A minibinder for an SMI1/KNR4 family protein

Target, an SMI1/KNR4 family protein from Gammaproteobacteria: MTPKVHDSIGSNSINAIEKLENHLGVRFTLQYREFLSKYNGGYPEPDGFLFKNRIDGSSVDRFLGINVGEHNNLEDYFFTYKNRISKKLFPIAHDPGGNLILIGLSGEELDKIYFWDHEEEADGWNPDMTNVYLIADNLEEFLSGLYEIDI

Starting binder, 91 residues: MSEEEAEFRKLRRRLKVIASKIKKRFLRSYEDAPDFEDDYEEFKEELVEKLRKVKDLSPDDIDVIEEIADEVVEDAKRKFEELRRRRRRRR

The two are predicted to dock like this:
Amino acid sequence: MTPKVHDSIGSNSINAIEKLENHLGVRFTLQYREFLSKYNGGYPEPDGFLFKNRIDGSSVDRFLGINVGEHNNLEDYFFTYKNRISKKLFPIAHDPGGNLILIGLSGEELDKIYFWDHEEEADGWNPDMTNVYLIADNLEEFLSGLYEIDI
Amino acid sequence: MSEEEAEFRKLRRRLKVIASKIKKRFLRSYEDAPDFEDDYEEFKEELVEKLRKVKDLSPDDIDVIEEIADEVVEDAKRKFEELRRRRRRRR
């Protein structure tokens, strides 16, 4: 079931998405381009996820977007984290603790959705995959797998 | 990293997830910021009560709960101020 997305700032034209890709020097996946064409920022309901084949996880605090205000901009997160995460991965959201949700843009990571744990980040700003956990094989699986966390 | 440290990090993450969900409910309860500090006090009390019910807490975790609750209340106040500024700029 696809989540409801609250507080989305409109949608993005194909031209706006391509302009961002060119500026950042990346190419988004088909599923992520489709997502950005429907939603710009916001947060999902339900919002919970588990790491793949595990009993622990987190929640989506907010999706990043294009020019969505002072905070939560894709461009800002890309440049802030570009030397702190694998070049194959791209930040698309964050959790309540300041951890990242990433999408793979190339290689064996292509399409896959990962959780990046900032508290396990490698010293010396030489990123590896030891603080990165698989959530889903693609964005559609990730979104349809979001569940209601009981309080 | 020791197993105890890993379990503590998982607990903190779970507490922050719960706190964020309660914060979002609180933010949706008002069109503008609450009028009185008492509303923020009630919000904090509910937040702490819910977080204290999380299983596998230790005595040291109680201090963490208060810290998380304070941070979340301050974040809610900042978000309401941002919403007020947006309303003042709109026509």
């Amino acid at each position: 079931m696809t989540p409801k997305v609250h507080d989305s700032i409109g949608s993005n034209s194909i031209n706006a998405i391509e302009k961002l890709e060119n500026h950042l020097g990346v190419r988004f996946t088909l599923q992520y381009r489709e997502f950005l064409s429907k939603y710009n920022g916001g947060y999902p309901e339900p919002d919970g996820f588990l790491f793949k084949n595990r009993i622990d996880g987190s929640s989506v605090d907010r999706f990043l977007g294009i020019n969505v205000g002072e905070h939560n901009n894709l461009e800002d997160y890309f440049f802030t984290y570009k030397n702190r995460i694998s070049k194959k991965l791209f930040p698309i959201a964050h959790d309540p603790g300041g951890n990242l949700i990433l999408i793979g843009l190339s290689g064996e990571e292509l399409d896959k959705i990962y959780f990046w744990d900032h508290e396990e980040e490698a010293d010396g700003w030489n990123p590896d995959m030891t603080n990165v956990y698989l959530i889903a094989d693609n964005l559609e699986e990730f979104l349809s797998g979001l569940y209601e966390i009981d309080i | 990293m020791s197993e105890e440290e890993a379990e503590f990090r998982k607990l903190r993450r779970r507490l922050k997830v719960i706190a964020s969900k309660i914060k979002k409910r609180f933010l949706r309860s008002y069109e503008d910021a609450p009028d009185f500090e008492d509303d923020y006090e009630e919000f904090k009390e509910e937040l702490v009560e819910k977080l204290r019910k999380v299983k596998d807490l230790s005595p040291d975790d109680i201090d963490v709960i208060e810290e998380i609750a304070d941070e979340v209340v301050e974040d809610a106040k900042r978000k309401f101020e941002e919403l007020r500024r947006r309303r003042r700029r709109r026509r």

The binder's first helix lies across target strands and loops, from Glu119 past Pro96 and Asp61 to Tyr43. All structures and binding outcomes here are predicted by modelling, not measured. Each round mutates the best design so far, called the template.

Q: Is predicted binding lower or higher after mutating arginine 9 to glutamate and lysine 23 to arginine?

A: Lower. Arg9 forms salt bridges with the target's Glu119 and Glu120, whereas Glu9 puts like charges together. That repulsion may outweigh Arg23's new bridge to target Asp61, though neither mutation is tested alone.

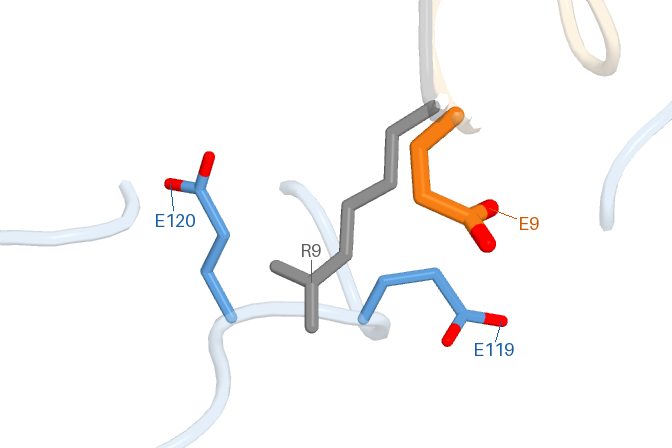
Arginine 9 to glutamate beside Glu119 and Glu120, with the old side chain gray, the new orange and target residues blue. In every panel, a dashed line is a polar contact in that particular model; the text counts only contacts that most of the models share.

Q: Is the isoleucine 62 to alanine variant expected to bind less well than the template?

A: No, comparable binding is expected. Neither side chain at this third-helix position makes lasting contact with the target.

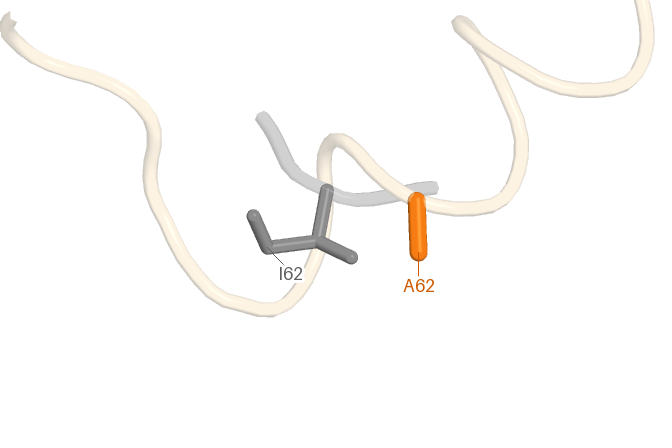
Isoleucine 62 to alanine, with no target residue near enough to draw.

Q: I'm curious: are lysine 10 to arginine and arginine 84 to glutamate predicted to leave the target bound more firmly?

A: No, about as firmly, the models say. Lys10 sits near the target's like-charged Arg54, while Arg10 rests against its Asp56, without evident gain. Position 84 stays off the interface.

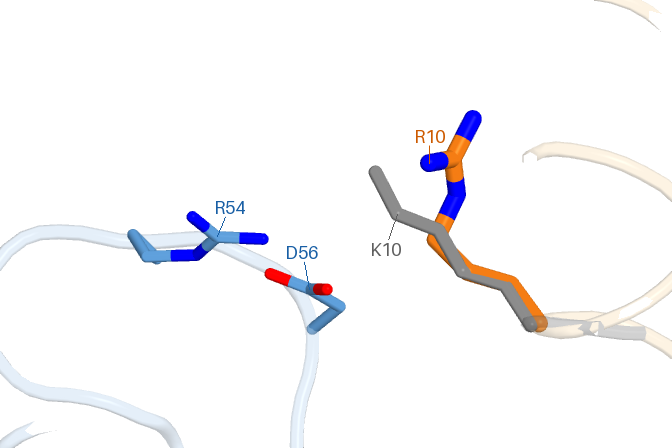
Lysine 10 to arginine, with target Arg54 and Asp56.

Q: Is the binder improved by arginine 13 to glycine and lysine 21 to arginine?

A: It appears not; predicted binding worsens greatly. Arg13 normally bridges to target Asp56 and Asp117, and Lys21 to Asp47 and Glu148. The variant has no reliable docked position, so its contacts are unknown. Glycine removes a charged side chain and tends to loosen helices, making it the likelier culprit.

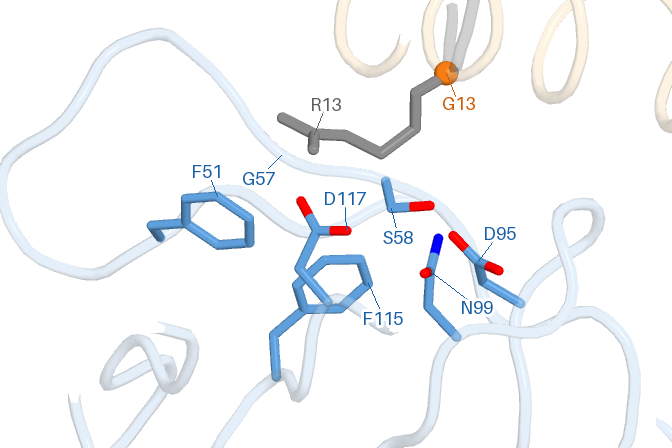
Arginine 13 to glycine, overlaid on the template's pose near target Phe51, Phe115 and Asp117.

Q: What's the verdict on arginine 9 to methionine with lysine 50 to glutamate?

A: Neutral; predicted binding is essentially unchanged. Met9 gives up the salt bridges but still lies against target Glu119, and Glu50 touches target Ile151 as lysine does. Position 9 apparently can do without positive charge, so the earlier glutamate may have hurt by adding a negative one.

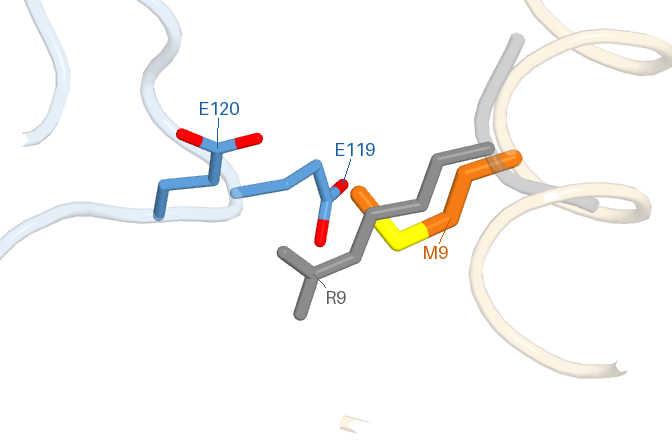
Arginine 9 to methionine, with target Glu119 and Glu120.

Q: Does valine 17 to serine give better predicted affinity than the template has?

A: No, about equal predicted affinity. Val17 nestles against the target's Ser58, Ser59 and Pro96. Serine trades that packing for a hydrogen bond to Ser59, seemingly an even exchange.

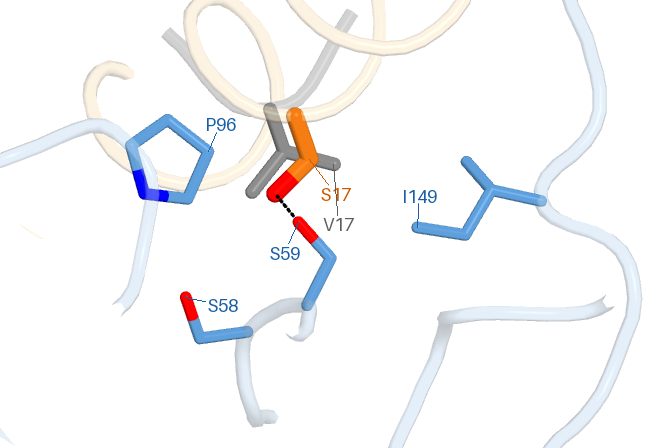
Valine 17 to serine, with target Ser58, Ser59, Pro96 and Ile149.

Q: Is predicted binding lower or higher after serine 20 to proline and lysine 23 to arginine?

A: Much lower. Ser20 hydrogen-bonds to target Asp61 and touches Pro96, but neither new residue holds a steady contact. Salt bridges from binder Arg9 to Glu119 and Lys21 to Glu148 also disappear. Proline lacks the backbone hydrogen a helix needs and plausibly distorts this one, although Arg23 may contribute.

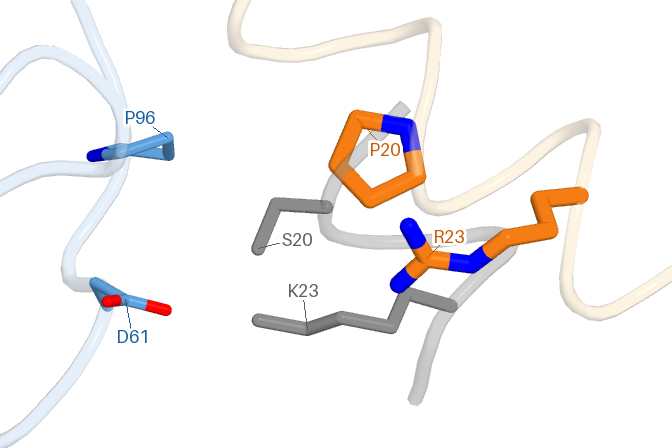
Serine 20 to proline and lysine 23 to arginine, with target Asp61 and Pro96.

Q: Is the arginine 13 to threonine variant expected to bind less well than the template?

A: Yes, weaker binding is predicted. Threonine only grazes the target, losing the bridges to Asp56 and Asp117, the hydrogen bond to Gly57's backbone and the packing against Phe51. This lone mutation shows that Arg13 matters in the model, probably for both reach and charge.

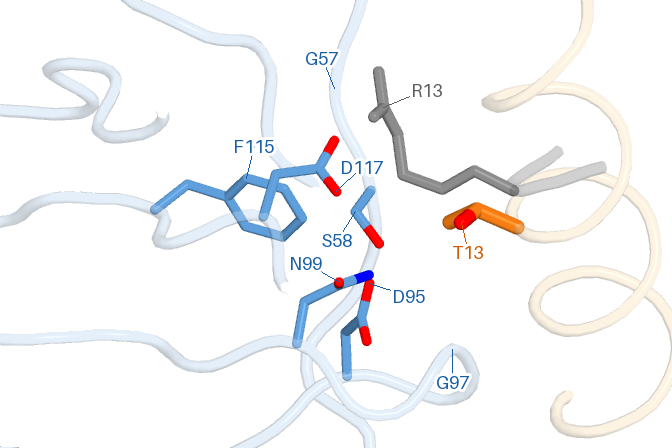
Arginine 13 to threonine, with target Gly57, Ser58, Phe115 and Asp117.

Q: I wonder, is methionine 1 to glutamine predicted to leave the target bound more firmly?

A: No, just as firmly by prediction. Either residue at the binder's tip merely brushes the target around Glu120. Binder Arg9 loses its bridge to Glu119 at no apparent cost.

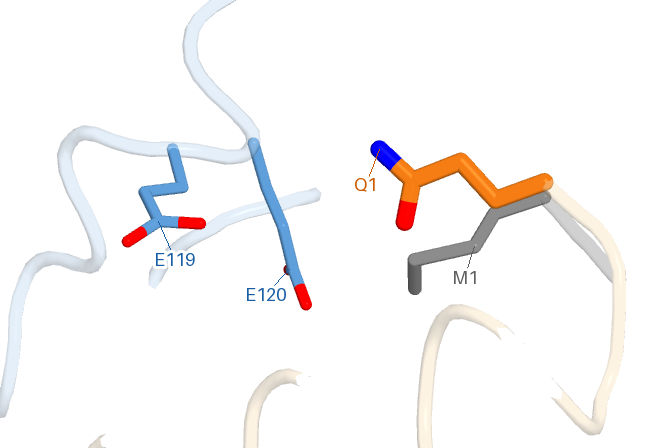
Methionine 1 to glutamine, with target Glu119 and Glu120.

Q: Is the binder improved by valine 17 to threonine?

A: It appears not; computed binding hardly changes. Threonine, shaped like valine, hydrogen-bonds to target Ser59 and packs against Ile149, while leaving Ser58 and Pro96. This spot seems to accept small residues, polar or not.

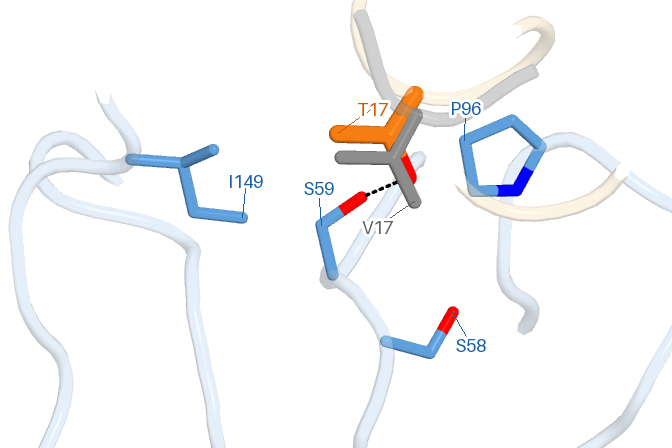
Valine 17 to threonine, with target Ser58, Ser59, Pro96 and Ile149.

Q: What's the verdict on lysine 16 to glutamine with arginine 78 to tyrosine?

A: Favourable: predicted binding improves, and this becomes the template. Gln16 settles against target Pro96, which lysine only skims. In the third helix, Tyr78 meets target His71, where arginine has no steady partner, and binder Lys79 and Arg86 now rest on target Arg62 and Ile9. Arg13 loses Phe51 and Asp56 but keeps Asp117. The broader interface may explain the gain, though neither mutation can be credited separately.

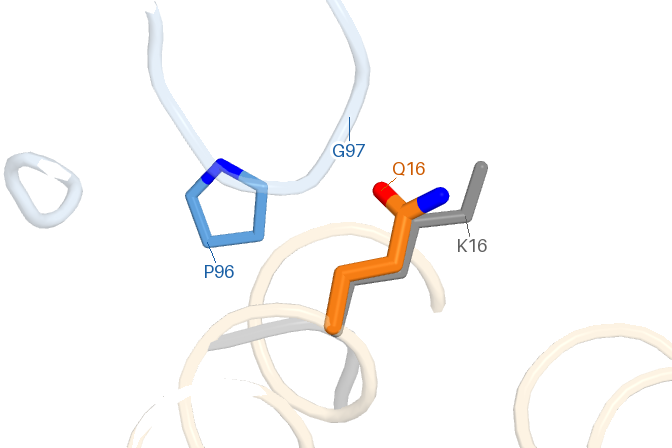
Lysine 16 to glutamine, with target Pro96 and Gly97.

Q: Do arginine 13 to leucine and lysine 24 to methionine give better predicted affinity than the new template has?

A: No, far poorer predicted affinity. Leu13 cannot bridge to target Asp117 and scarcely reaches Phe115. Met24 keeps target Tyr43 but loses lysine's contacts with Asp47, Val60 and Asp61. Greasy side chains probably suit these acidic surroundings poorly, though the blame cannot be divided.

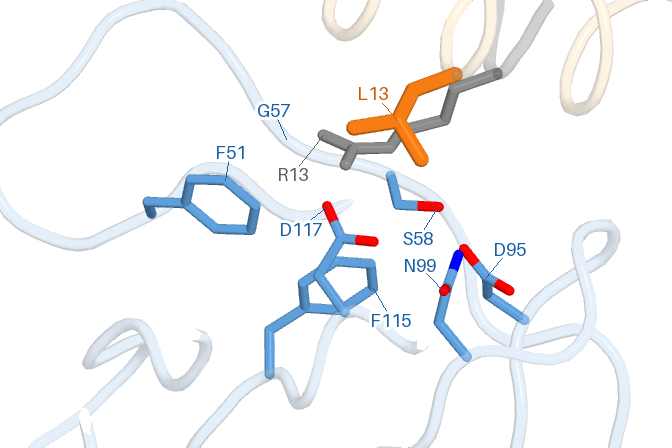
Arginine 13 to leucine, with target Phe51, Phe115 and Asp117.

Q: Is predicted binding lower or higher after serine 20 to asparagine and lysine 79 to glutamate?

A: Neither; essentially the same. Asn20 keeps target Pro96 but drops the hydrogen bond to Asp61. Glu79 turns repulsion from target Arg62 into a salt bridge, yet sits near the like-charged Asp61. Gains and losses may cancel.

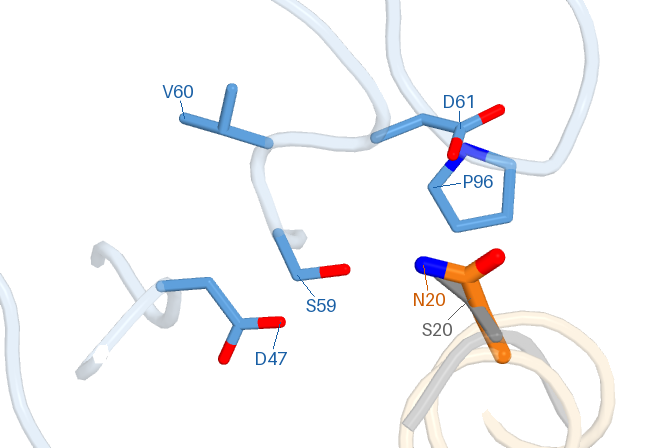
Serine 20 to asparagine, with target Ser59, Asp61 and Pro96.

Q: Is the variant with serine 20 to asparagine and arginine 87 to phenylalanine expected to bind less well than the template?

A: Yes, weaker binding is predicted. Asn20 again lacks the bond to target Asp61, and this time binder Lys23 and Lys24 also lose contacts with that residue. Position 87 stays clear of the target before and after. A looser hold on Asp61 may be responsible, but asparagine is tolerated in the previous round, so it cannot simply take the blame.

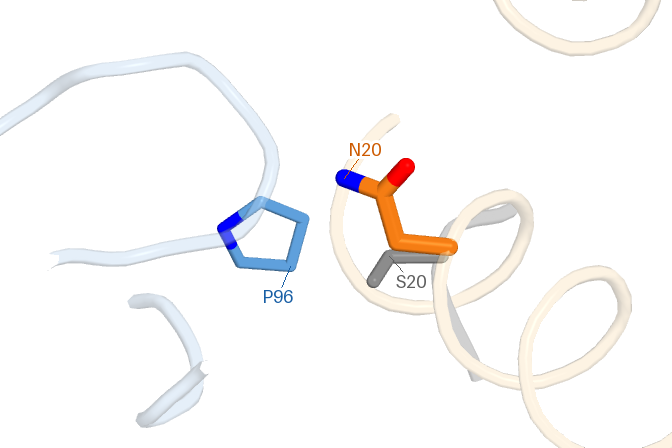
Serine 20 to asparagine near target Pro96, with the old binder overlaid on the new pose.

Q: I'd appreciate your insight: is arginine 25 to lysine predicted to leave the target bound more firmly?

A: No, about as firmly in the model. The charge is preserved, and only a glancing touch on target Ile151 is lost.

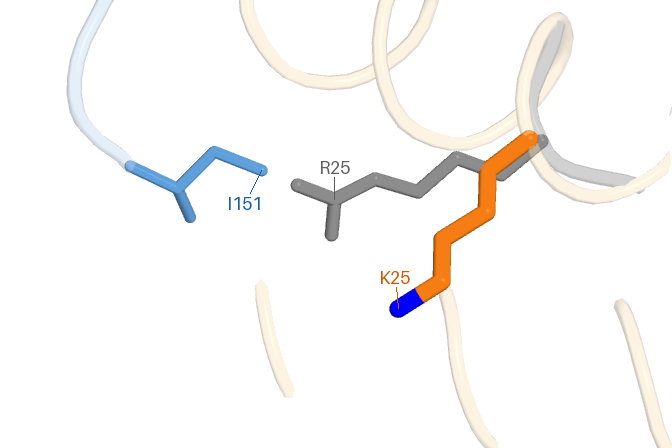
Arginine 25 to lysine, with target Ile151.

Q: Is the binder improved by lysine 24 to histidine?

A: It appears so; predicted binding strengthens, and this becomes the template. Histidine gives up lysine's bridge to target Asp47 and hydrogen bond to Val60, but still packs against Tyr43 and Asp61. Its backbone now hydrogen-bonds to Tyr43, and it also bonds to Asp61's backbone. Elsewhere, binder Arg12 gains a bridge to Glu119. A compact polar ring seems to fit here better than a flexible charged chain.

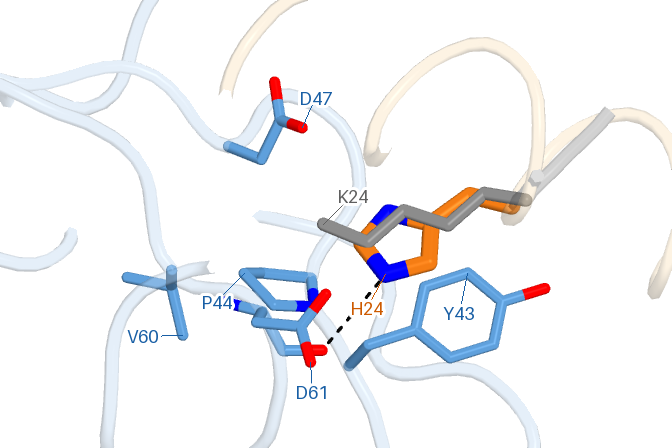
Lysine 24 to histidine, with target Tyr43, Asp47, Val60 and Asp61.

Q: What's the verdict on lysine 23 to arginine with serine 58 to tyrosine?

A: Unfavourable, with much weaker predicted binding. Arg23 keeps lysine's bridge to target Asp61, and binder position 58, in a loop, has no steady target contact either way. The contacts do not explain the drop.

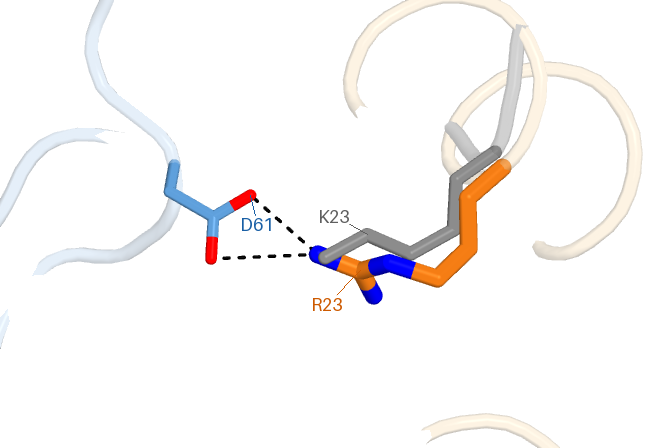
Lysine 23 to arginine, with target Asp61.

The best design carries lysine 16 to glutamine, lysine 24 to histidine and arginine 78 to tyrosine. It is predicted to bind better than the start, with a confidently modelled interface.

Final binder: MSEEEAEFRKLRRRLQVIASKIKHRFLRSYEDAPDFEDDYEEFKEELVEKLRKVKDLSPDDIDVIEEIADEVVEDAKYKFEELRRRRRRRR

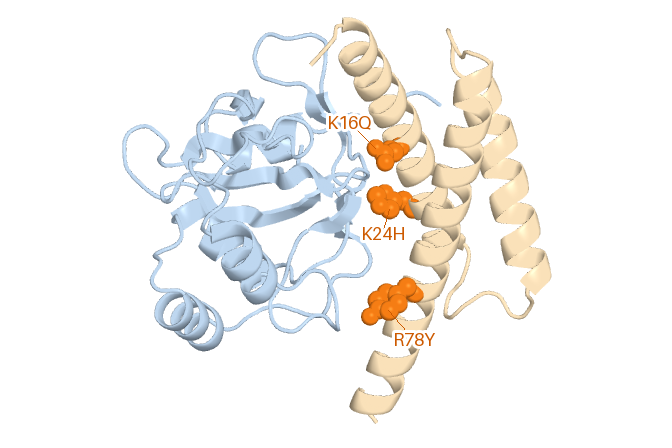
The final complex, target pale blue and binder pale orange, with side chains that differ from the start as orange spheres.

For this target, the predictions favor a first helix that offers positive charge to acidic patches. Arg13, reaching target Asp117 and Phe115, has the clearest support, while Lys21 and Lys23 pair with Glu148 and Asp61. They favor histidine at 24 against target Tyr43 and Asp61, a small residue at 17, and serine at 20 for its bond to Asp61. Gln16 on target Pro96 and Tyr78 on target His71 are favored as a pair.

Avoid shorter, uncharged residues at 13 and, on evidence from paired mutations, glutamate at 9, proline at 20 and methionine at 24. Arginine at 23 also deserves caution: every variant carrying it is predicted to bind less well, though it is never tested alone.